The nanobody covered a mostly helical face of the ribonuclease VapC from Nevskiaceae, where nonpolar side chains lay among charged and polar ones and short loops bordered the helices. All structures and binding outcomes here were computed, with no affinity measurements behind them.

Target sequence: MKYLLDSNIVVAAIKGRLPVAVRLSSMRPGDIAVPIIAKMEAEMALRADTRAQNRYGKLLREFFANVRVLDFGAAEAQHAITLGGYQRQGGGAPMDNYNLLVAATALAHQLVLVTDDTLAFADVPGLDVENWLRAAV

Starting nanobody: EVQLQESGGGLVQAGGSLRLSCAASGSNFSYLWMGWYRQAPGKQREVVAVITSVGITNYVDSVKGRFTISRDNAKNTVYLQMNSLKPEDTAVYYCNVILYNGGIVSEWGKGTLVTVSS

Backbone model:
Amino acid sequence: MKYLLDSNIVVAAIKGRLPVAVRLSSMRPGDIAVPIIAKMEAEMALRADTRAQNRYGKLLREFFANVRVLDFGAAEAQHAITLGGYQRQGGGAPMDNYNLLVAATALAHQLVLVTDDTLAFADVPGLDVENWLRAAV
Amino acid sequence: EVQLQESGGGLVQAGGSLRLSCAASGSNFSYLWMGWYRQAPGKQREVVAVITSVGITNYVDSVKGRFTISRDNAKNTVYLQMNSLKPEDTAVYYCNVILYNGGIVSEWGKGTLVTVSS
């Protein structure tokens, strides 16, 4: 595993967005994972909109059935505790709870986080971040 | 193991049309999407079009309105209808499939040459 996809990248993938398709076309077996937090976010967003659920629900289920979904367990929680403590002591900007858990998952597995919201993760020590929707810039 | 077979390339005059086909063979596959890519001499391979397992399509801007990607799931085949061809469309065209079988696996065809004469 090399990359952890945030929910906004998963949504771009199921829509067939070309920059994401290009990156996926260069992947090797087992390169991609999704944190269960991002799965939860994507499924919650679709359930809030019946038209989106009807249009994309099958695609989202197929995507998650075929990529590795990383659970949030004790190892991930320990990284979230450490990162939360760092932020409370004035280390970096505060993160919302979902982003904190996504960052903790990436750190626990030593993965590159792929997200369209790179600024939300800019102050996380030891976290490598890429934006596949804004390649080249 | 997936095998991809492209066909339909050739020499065509500017303004002409071609239809490319890509037949996928093998067992135990799920397709999230299939795509067409091209590589002109001295250039990097670039995406042309993608199609999802349920028929959602996206195109690079340079081919919108001229090219149409489609699929026939019964034949496990994807097509690229290329209309109003231009000399800058000259390239080797590659079929690609993204497979999700315990992870992400990308498979490529051998390519088919399209030459558009002015």

Numbering runs sequentially along each chain, without an antibody scheme. A script chose the swaps, all in the binder, and each trial was compared with the best design so far, the parent sequence.

The first trial was N58Y/Y59V in CDR2. The binder's Asn58 hydrogen-bonded to the backbone of target Lys15 and Gly16 and lay against Leu18, which binder Tyr59 only grazed. Predicted binding was far weaker. The model found no reliable placement for the variant. A bulky ring may not have fitted against that backbone, though the swaps were not separated.

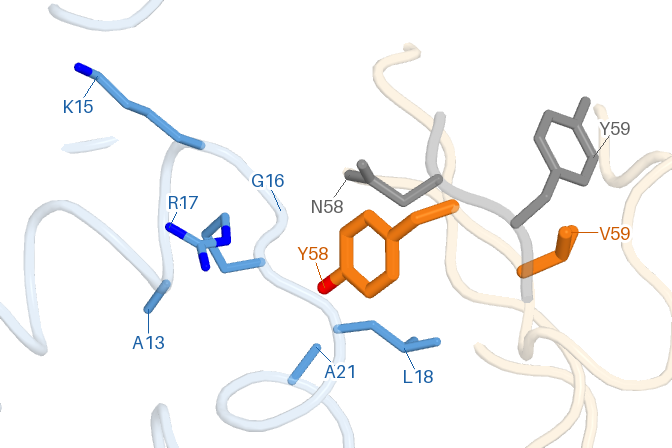
N58Y/Y59V near target Lys15, Gly16 and Leu18, with old side chains gray, new ones orange and target residues blue. In every panel, a dashed line is a polar contact in that particular model; a bond that most other predictions lack is treated as absent in the text.

N58S changed that same backbone-bonding asparagine alone. This variant came out far behind in the prediction. Serine kept the bond to target Gly16 but lost those contacts with Lys15 and Leu18, suggesting it was too short to span the site.

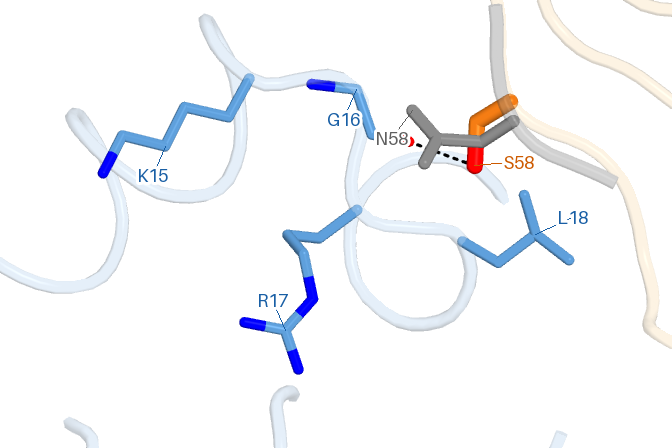
N58S beside target Lys15, Gly16 and Leu18.

In CDR3, S106K replaced a serine that rested on target Ser25 and hydrogen-bonded to its backbone. The variant was less likely to bind, by the model. Lysine reached the backbone of target Leu24 and Met27 instead, but a long, flexible chain was probably a poor substitute for a compact fit.

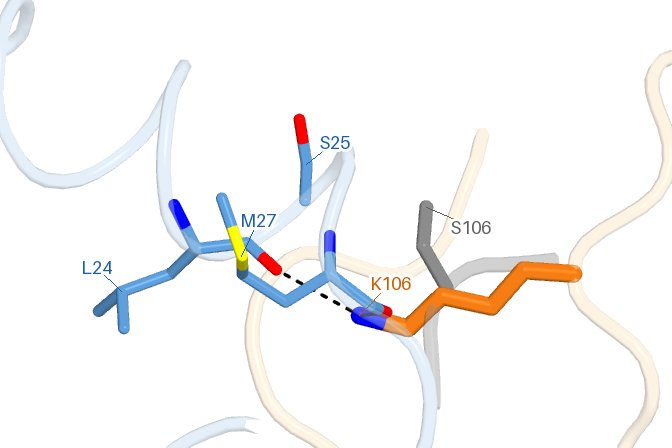
S106K with target Leu24, Ser25 and Met27.

I104V trimmed a methyl group from a CDR3 residue nestled against target Ile32 and Val67. Predicted binding was much weaker. Valine lost both partners and merely brushed target Pro29, so this nonpolar patch seemed to need isoleucine's full reach.

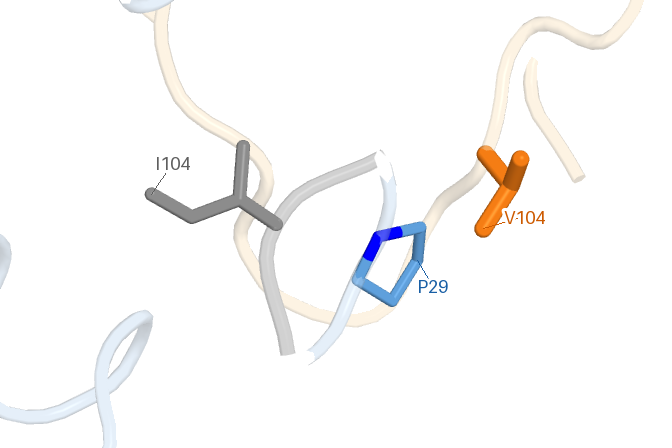
I104V near target Pro29, with the old binder laid onto the new pose.

Next came I56R, at a CDR2 isoleucine that leaned on target Tyr56. It fell far behind in the prediction. No dependable binding arrangement emerged, perhaps because the new positive charge was repelled by the target's nearby Lys15 and Arg55.

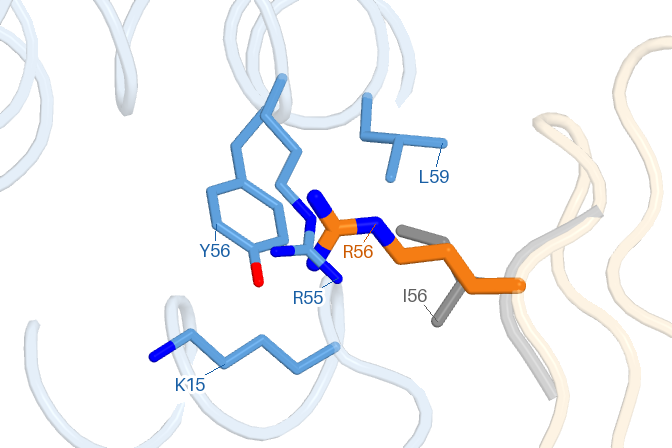
I56R laid onto the earlier design's pose, near target Lys15, Arg55 and Tyr56.

Y31E/L32D put acids into CDR1, where Tyr31 skimmed target Glu62 and Leu32 sat against target Phe63. The pair was predicted to bind more weakly. The binder's Glu31 lay near the like charge of target Glu62, and its Asp32 held no consistent contact. Repulsion and lost nonpolar packing could each have contributed.

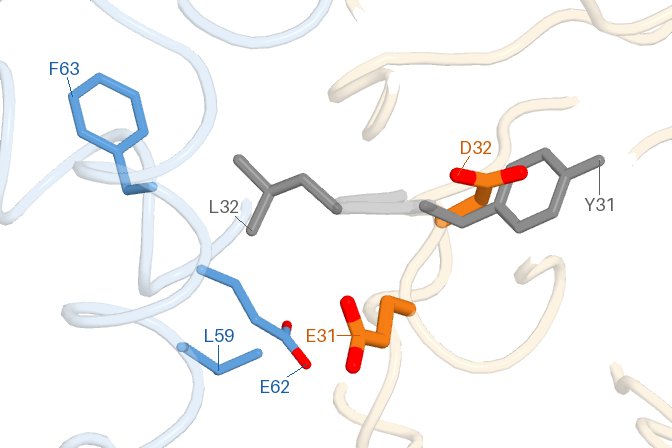
Y31E/L32D facing target Leu59, Glu62 and Phe63.

I104T/S106M altered both the isoleucine on target Ile32 and Val67 and the serine bonded to target Ser25. Predicted binding weakened. Threonine only grazed target Met27 and Pro29, and methionine found no lasting partner. This was consistent with the earlier costs of shortening position 104 and lengthening 106.

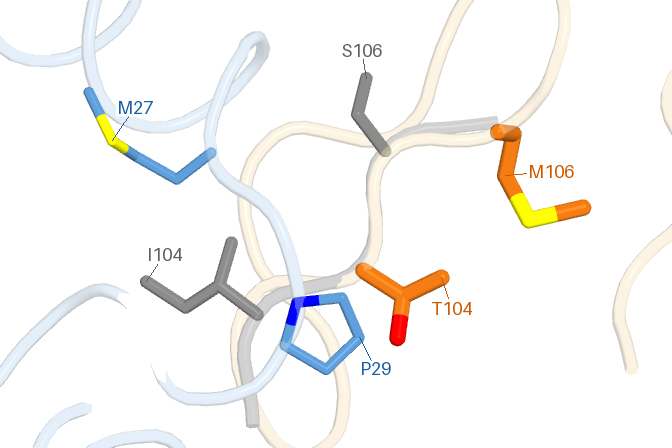
I104T/S106M near target Met27 and Pro29, with the old binder laid onto the new pose.

S30R changed a CDR1 serine that had no stable contact with the target. By the model, the variant was less likely to bind. Arginine found no partner either. Elsewhere, binder Val50 left target Gly16 and binder Tyr100 left target Asn66, but local contacts did not explain why.

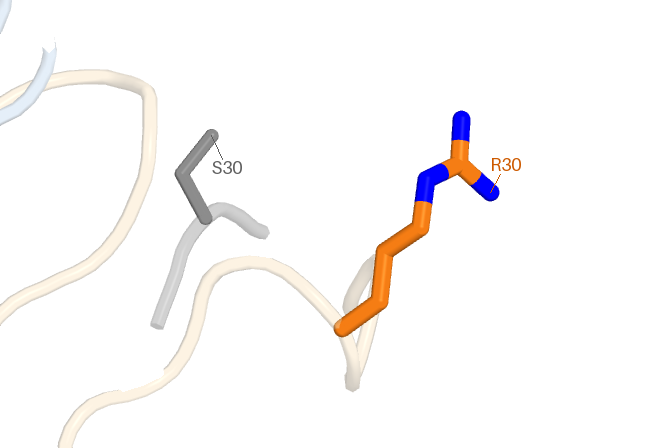
S30R, with the old binder laid onto the new pose and no target residue close enough to draw.

V105R replaced a CDR3 valine lying against target Pro29. Predicted binding was stronger, and this became the parent sequence. Arginine still rested on the proline, plausibly through the nonpolar part of its chain. Binder Leu32 gained target Ile14 and binder Trp33 gained target Gly16 and Val20, while binder Tyr37 lost its bond to target Ser25. With no new salt bridge, the benefit may have come from a subtle reseating.

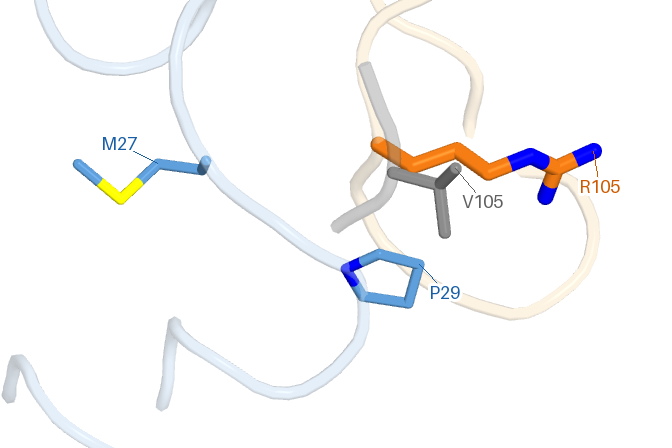
V105R beside target Met27 and Pro29.

Y100F/G102N followed in CDR3. The binder's Tyr100 now lay against target Glu62, Phe63 and Asn66, while its Gly102 brushed target Pro29. The pair came out ahead in the prediction and was carried forward. Phenylalanine kept those neighbors and added target Leu59, whereas the new asparagine only grazed target Asn66. Binder Ser30 also gained a hydrogen bond to target Glu62. Dropping the hydroxyl may have suited the nonpolar patch, but neither swap was tested alone.

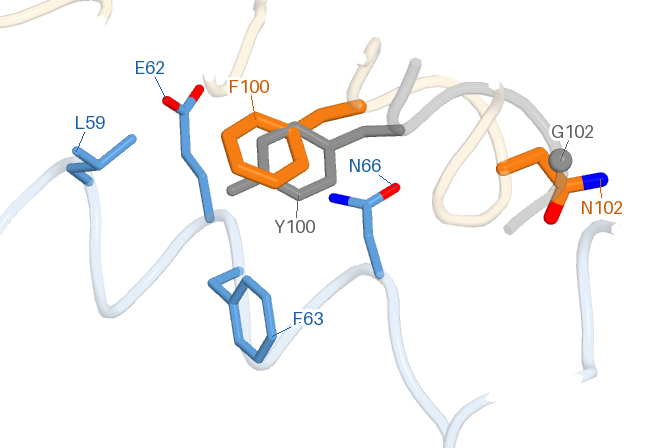
Y100F/G102N with target Leu59, Glu62, Phe63 and Asn66.

N58I returned to the asparagine bonded to the backbone of target Lys15 and Gly16. This variant was predicted to bind more weakly. Isoleucine touched target Gly16 and Leu18, but its side chain could not hydrogen-bond. Together with the earlier swaps here, that suggested the site needed both asparagine's size and its polar amide.

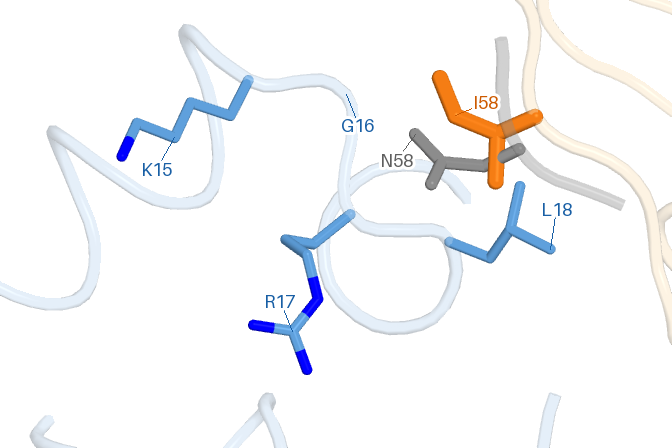
N58I against target Lys15, Gly16 and Leu18.

W33L/I98Y changed a CDR1 tryptophan spread over target Gly16, Val20, Ala21 and Leu24, and a CDR3 isoleucine touching target Ser25. Predicted binding hardly moved, and the parent sequence stayed. Leucine retained only target Ala21, while tyrosine met target Leu24. Either the tryptophan's broad contact was dispensable or the new ring compensated.

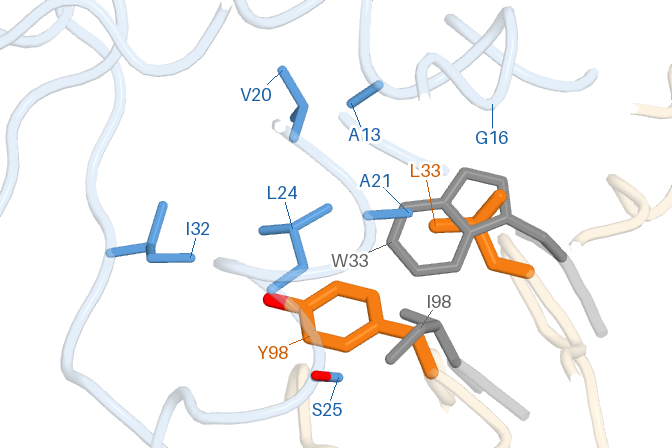
W33L/I98Y near target Val20, Ala21, Leu24 and Ser25.

Y31R/R105G replaced a tyrosine grazing target Leu59 and the arginine resting on target Pro29. The variant came out behind in the prediction. Arg31 of the binder only skimmed target Glu62, and glycine made just glancing contact with target Met27 and Pro29. Losing the side chain over the proline was a plausible cause, though not an isolated one.

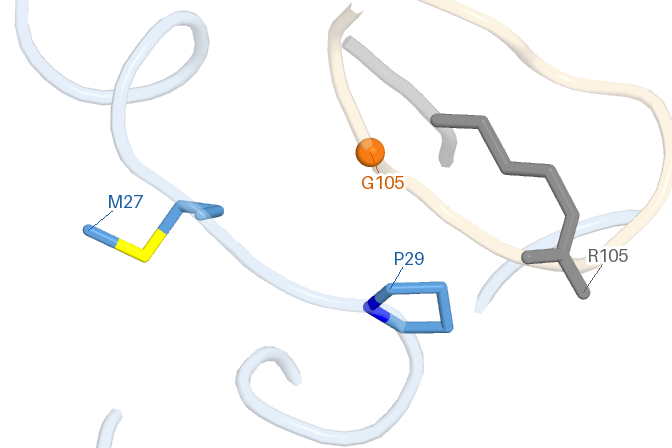
R105G beside target Met27 and Pro29.

F100S/I104S made two nonpolar CDR3 residues small and polar. Phe100 had covered target Leu59, Glu62, Phe63 and Asn66. Ile104 had touched target Phe63, Asn66 and Val67, with a backbone bond to Asn66. The model rated this variant far less likely to bind. The binder shifted, its Ser100 making only a backbone bond to target Asn66 and its Ser104 holding nothing steadily. The swaps had probably stripped away the interface's nonpolar core.

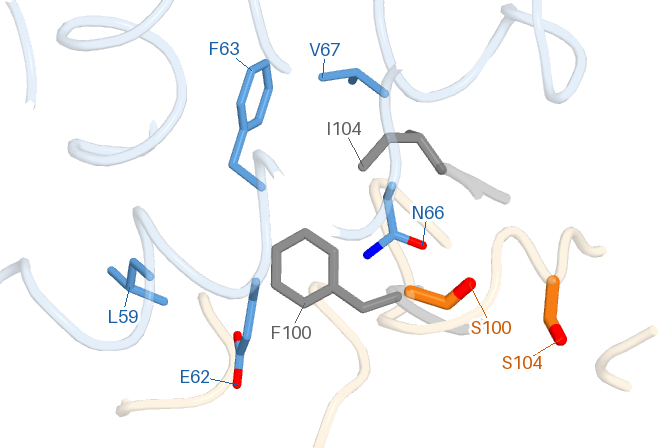
F100S/I104S facing target Leu59, Phe63, Asn66 and Val67.

Y59E/S106A changed the tyrosine at the edge of target Leu18 and the serine bonded to target Ser25. Predicted binding was about the same, so neither swap was kept. Glutamate still only brushed the leucine. Alanine lost the hydrogen bond but stayed against target Ser25, to which binder Tyr37 and Asn96 now bonded. Small size seemed to matter more at position 106 than the hydroxyl.

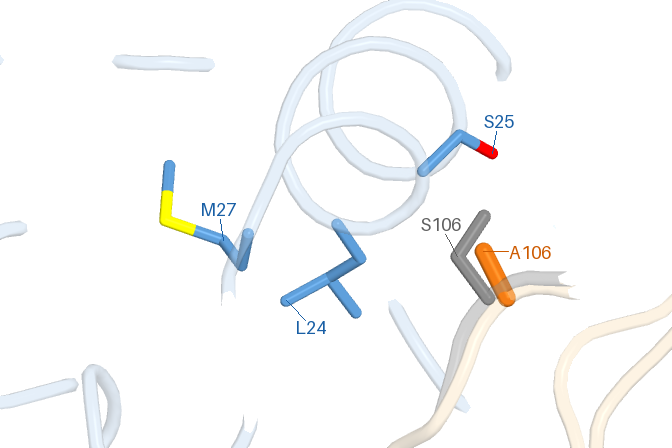
S106A with target Leu24, Ser25 and Met27.

Y59F removed just the hydroxyl from that tyrosine bordering target Leu18. The prediction was essentially level, leaving the parent sequence in place. Phenylalanine made the same faint contact, as expected for a peripheral position.

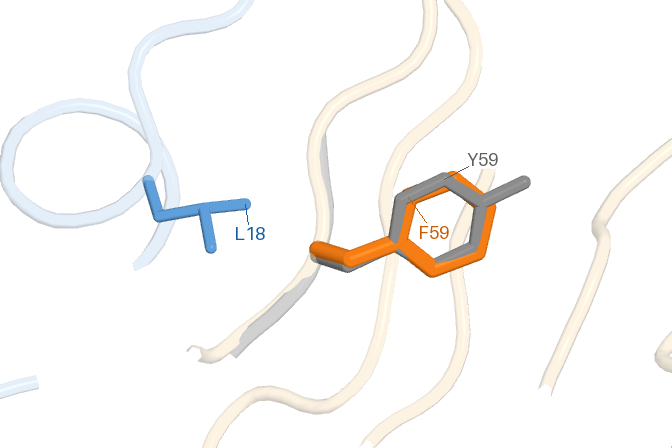
Y59F beside target Leu18.

G103N added a side chain to a CDR3 glycine whose backbone bonded to target Asn66. The variant was predicted to bind about as tightly and was not retained. Asparagine instead lay against target Pro29 and bonded to the backbone of target Gly30, apparently an even trade.

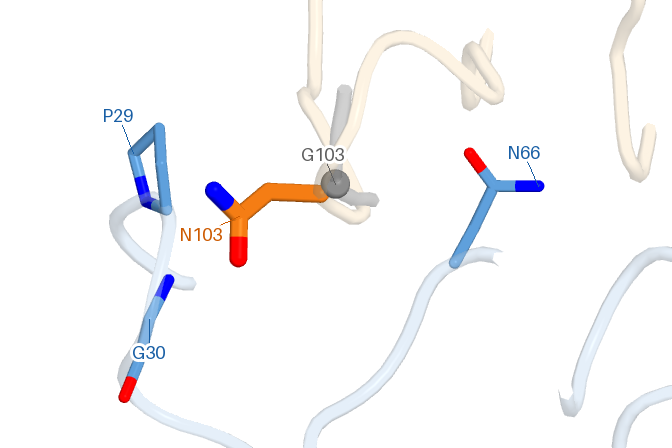
G103N among target Pro29, Gly30 and Asn66.

W33Q/I56D replaced the tryptophan over target Gly16, Val20, Ala21 and Leu24, and the isoleucine now touching target Lys15, Arg55 and Tyr56. The pair was predicted to bind more tightly and became the parent sequence. Glutamine kept only target Ala21. Aspartate formed a salt bridge with target Arg55 and both touched and hydrogen-bonded to target Tyr56. Charge complementarity was the likeliest explanation, given how arginine had fared there, although glutamine's share remained unknown.

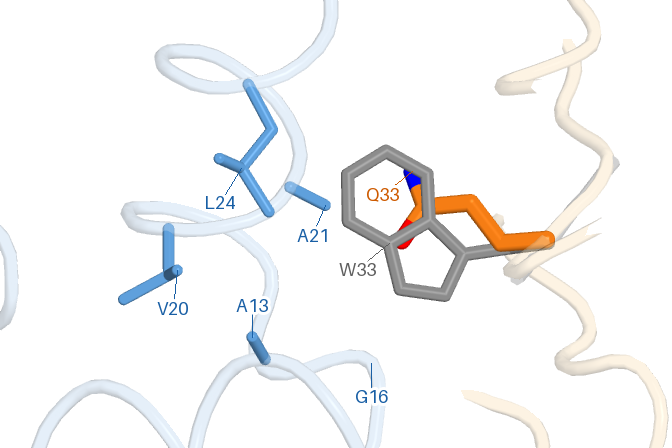
W33Q near target Gly16, Val20, Ala21 and Leu24.

The best design overall therefore carried W33Q/I56D/Y100F/G102N/V105R. It came out far ahead of the start in the prediction, with a confidently modelled interface.

Final nanobody: EVQLQESGGGLVQAGGSLRLSCAASGSNFSYLQMGWYRQAPGKQREVVAVITSVGDTNYVDSVKGRFTISRDNAKNTVYLQMNSLKPEDTAVYYCNVILFNNGIRSEWGKGTLVTVSS

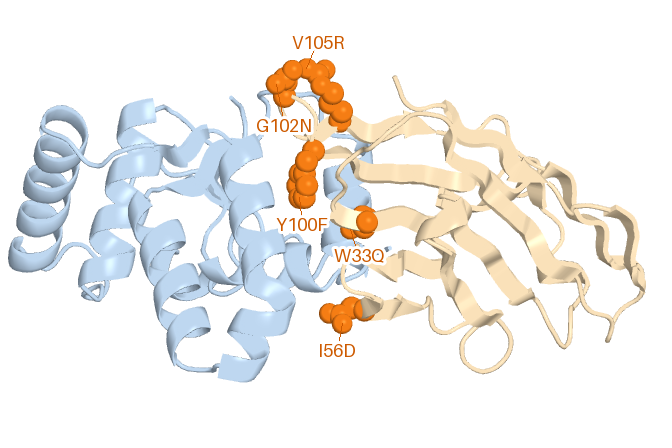
The final complex, with the target pale blue, the binder pale orange and side chains that differ from the start as orange spheres.

For this target, the predictions favored nonpolar side chains around its Leu59, Phe63 and Val67, supplied by binder Leu32, Phe100 and a full-length Ile104. They favored binder Asn58 against the backbone of target Lys15 and Gly16, an acid at binder 56 facing target Arg55 and Tyr56, arginine at binder 105 over target Pro29, and a small residue at binder 106 against target Ser25. Binder positions 33, 59 and 103 appeared more tolerant.

By the same predictions, the things to avoid in the binder were replacing Asn58, shortening Ile104, long chains at 106 and arginine at 30 or 56. On the evidence of paired swaps only, so were acids at 31 and 32, serine at 100 and glycine at 105.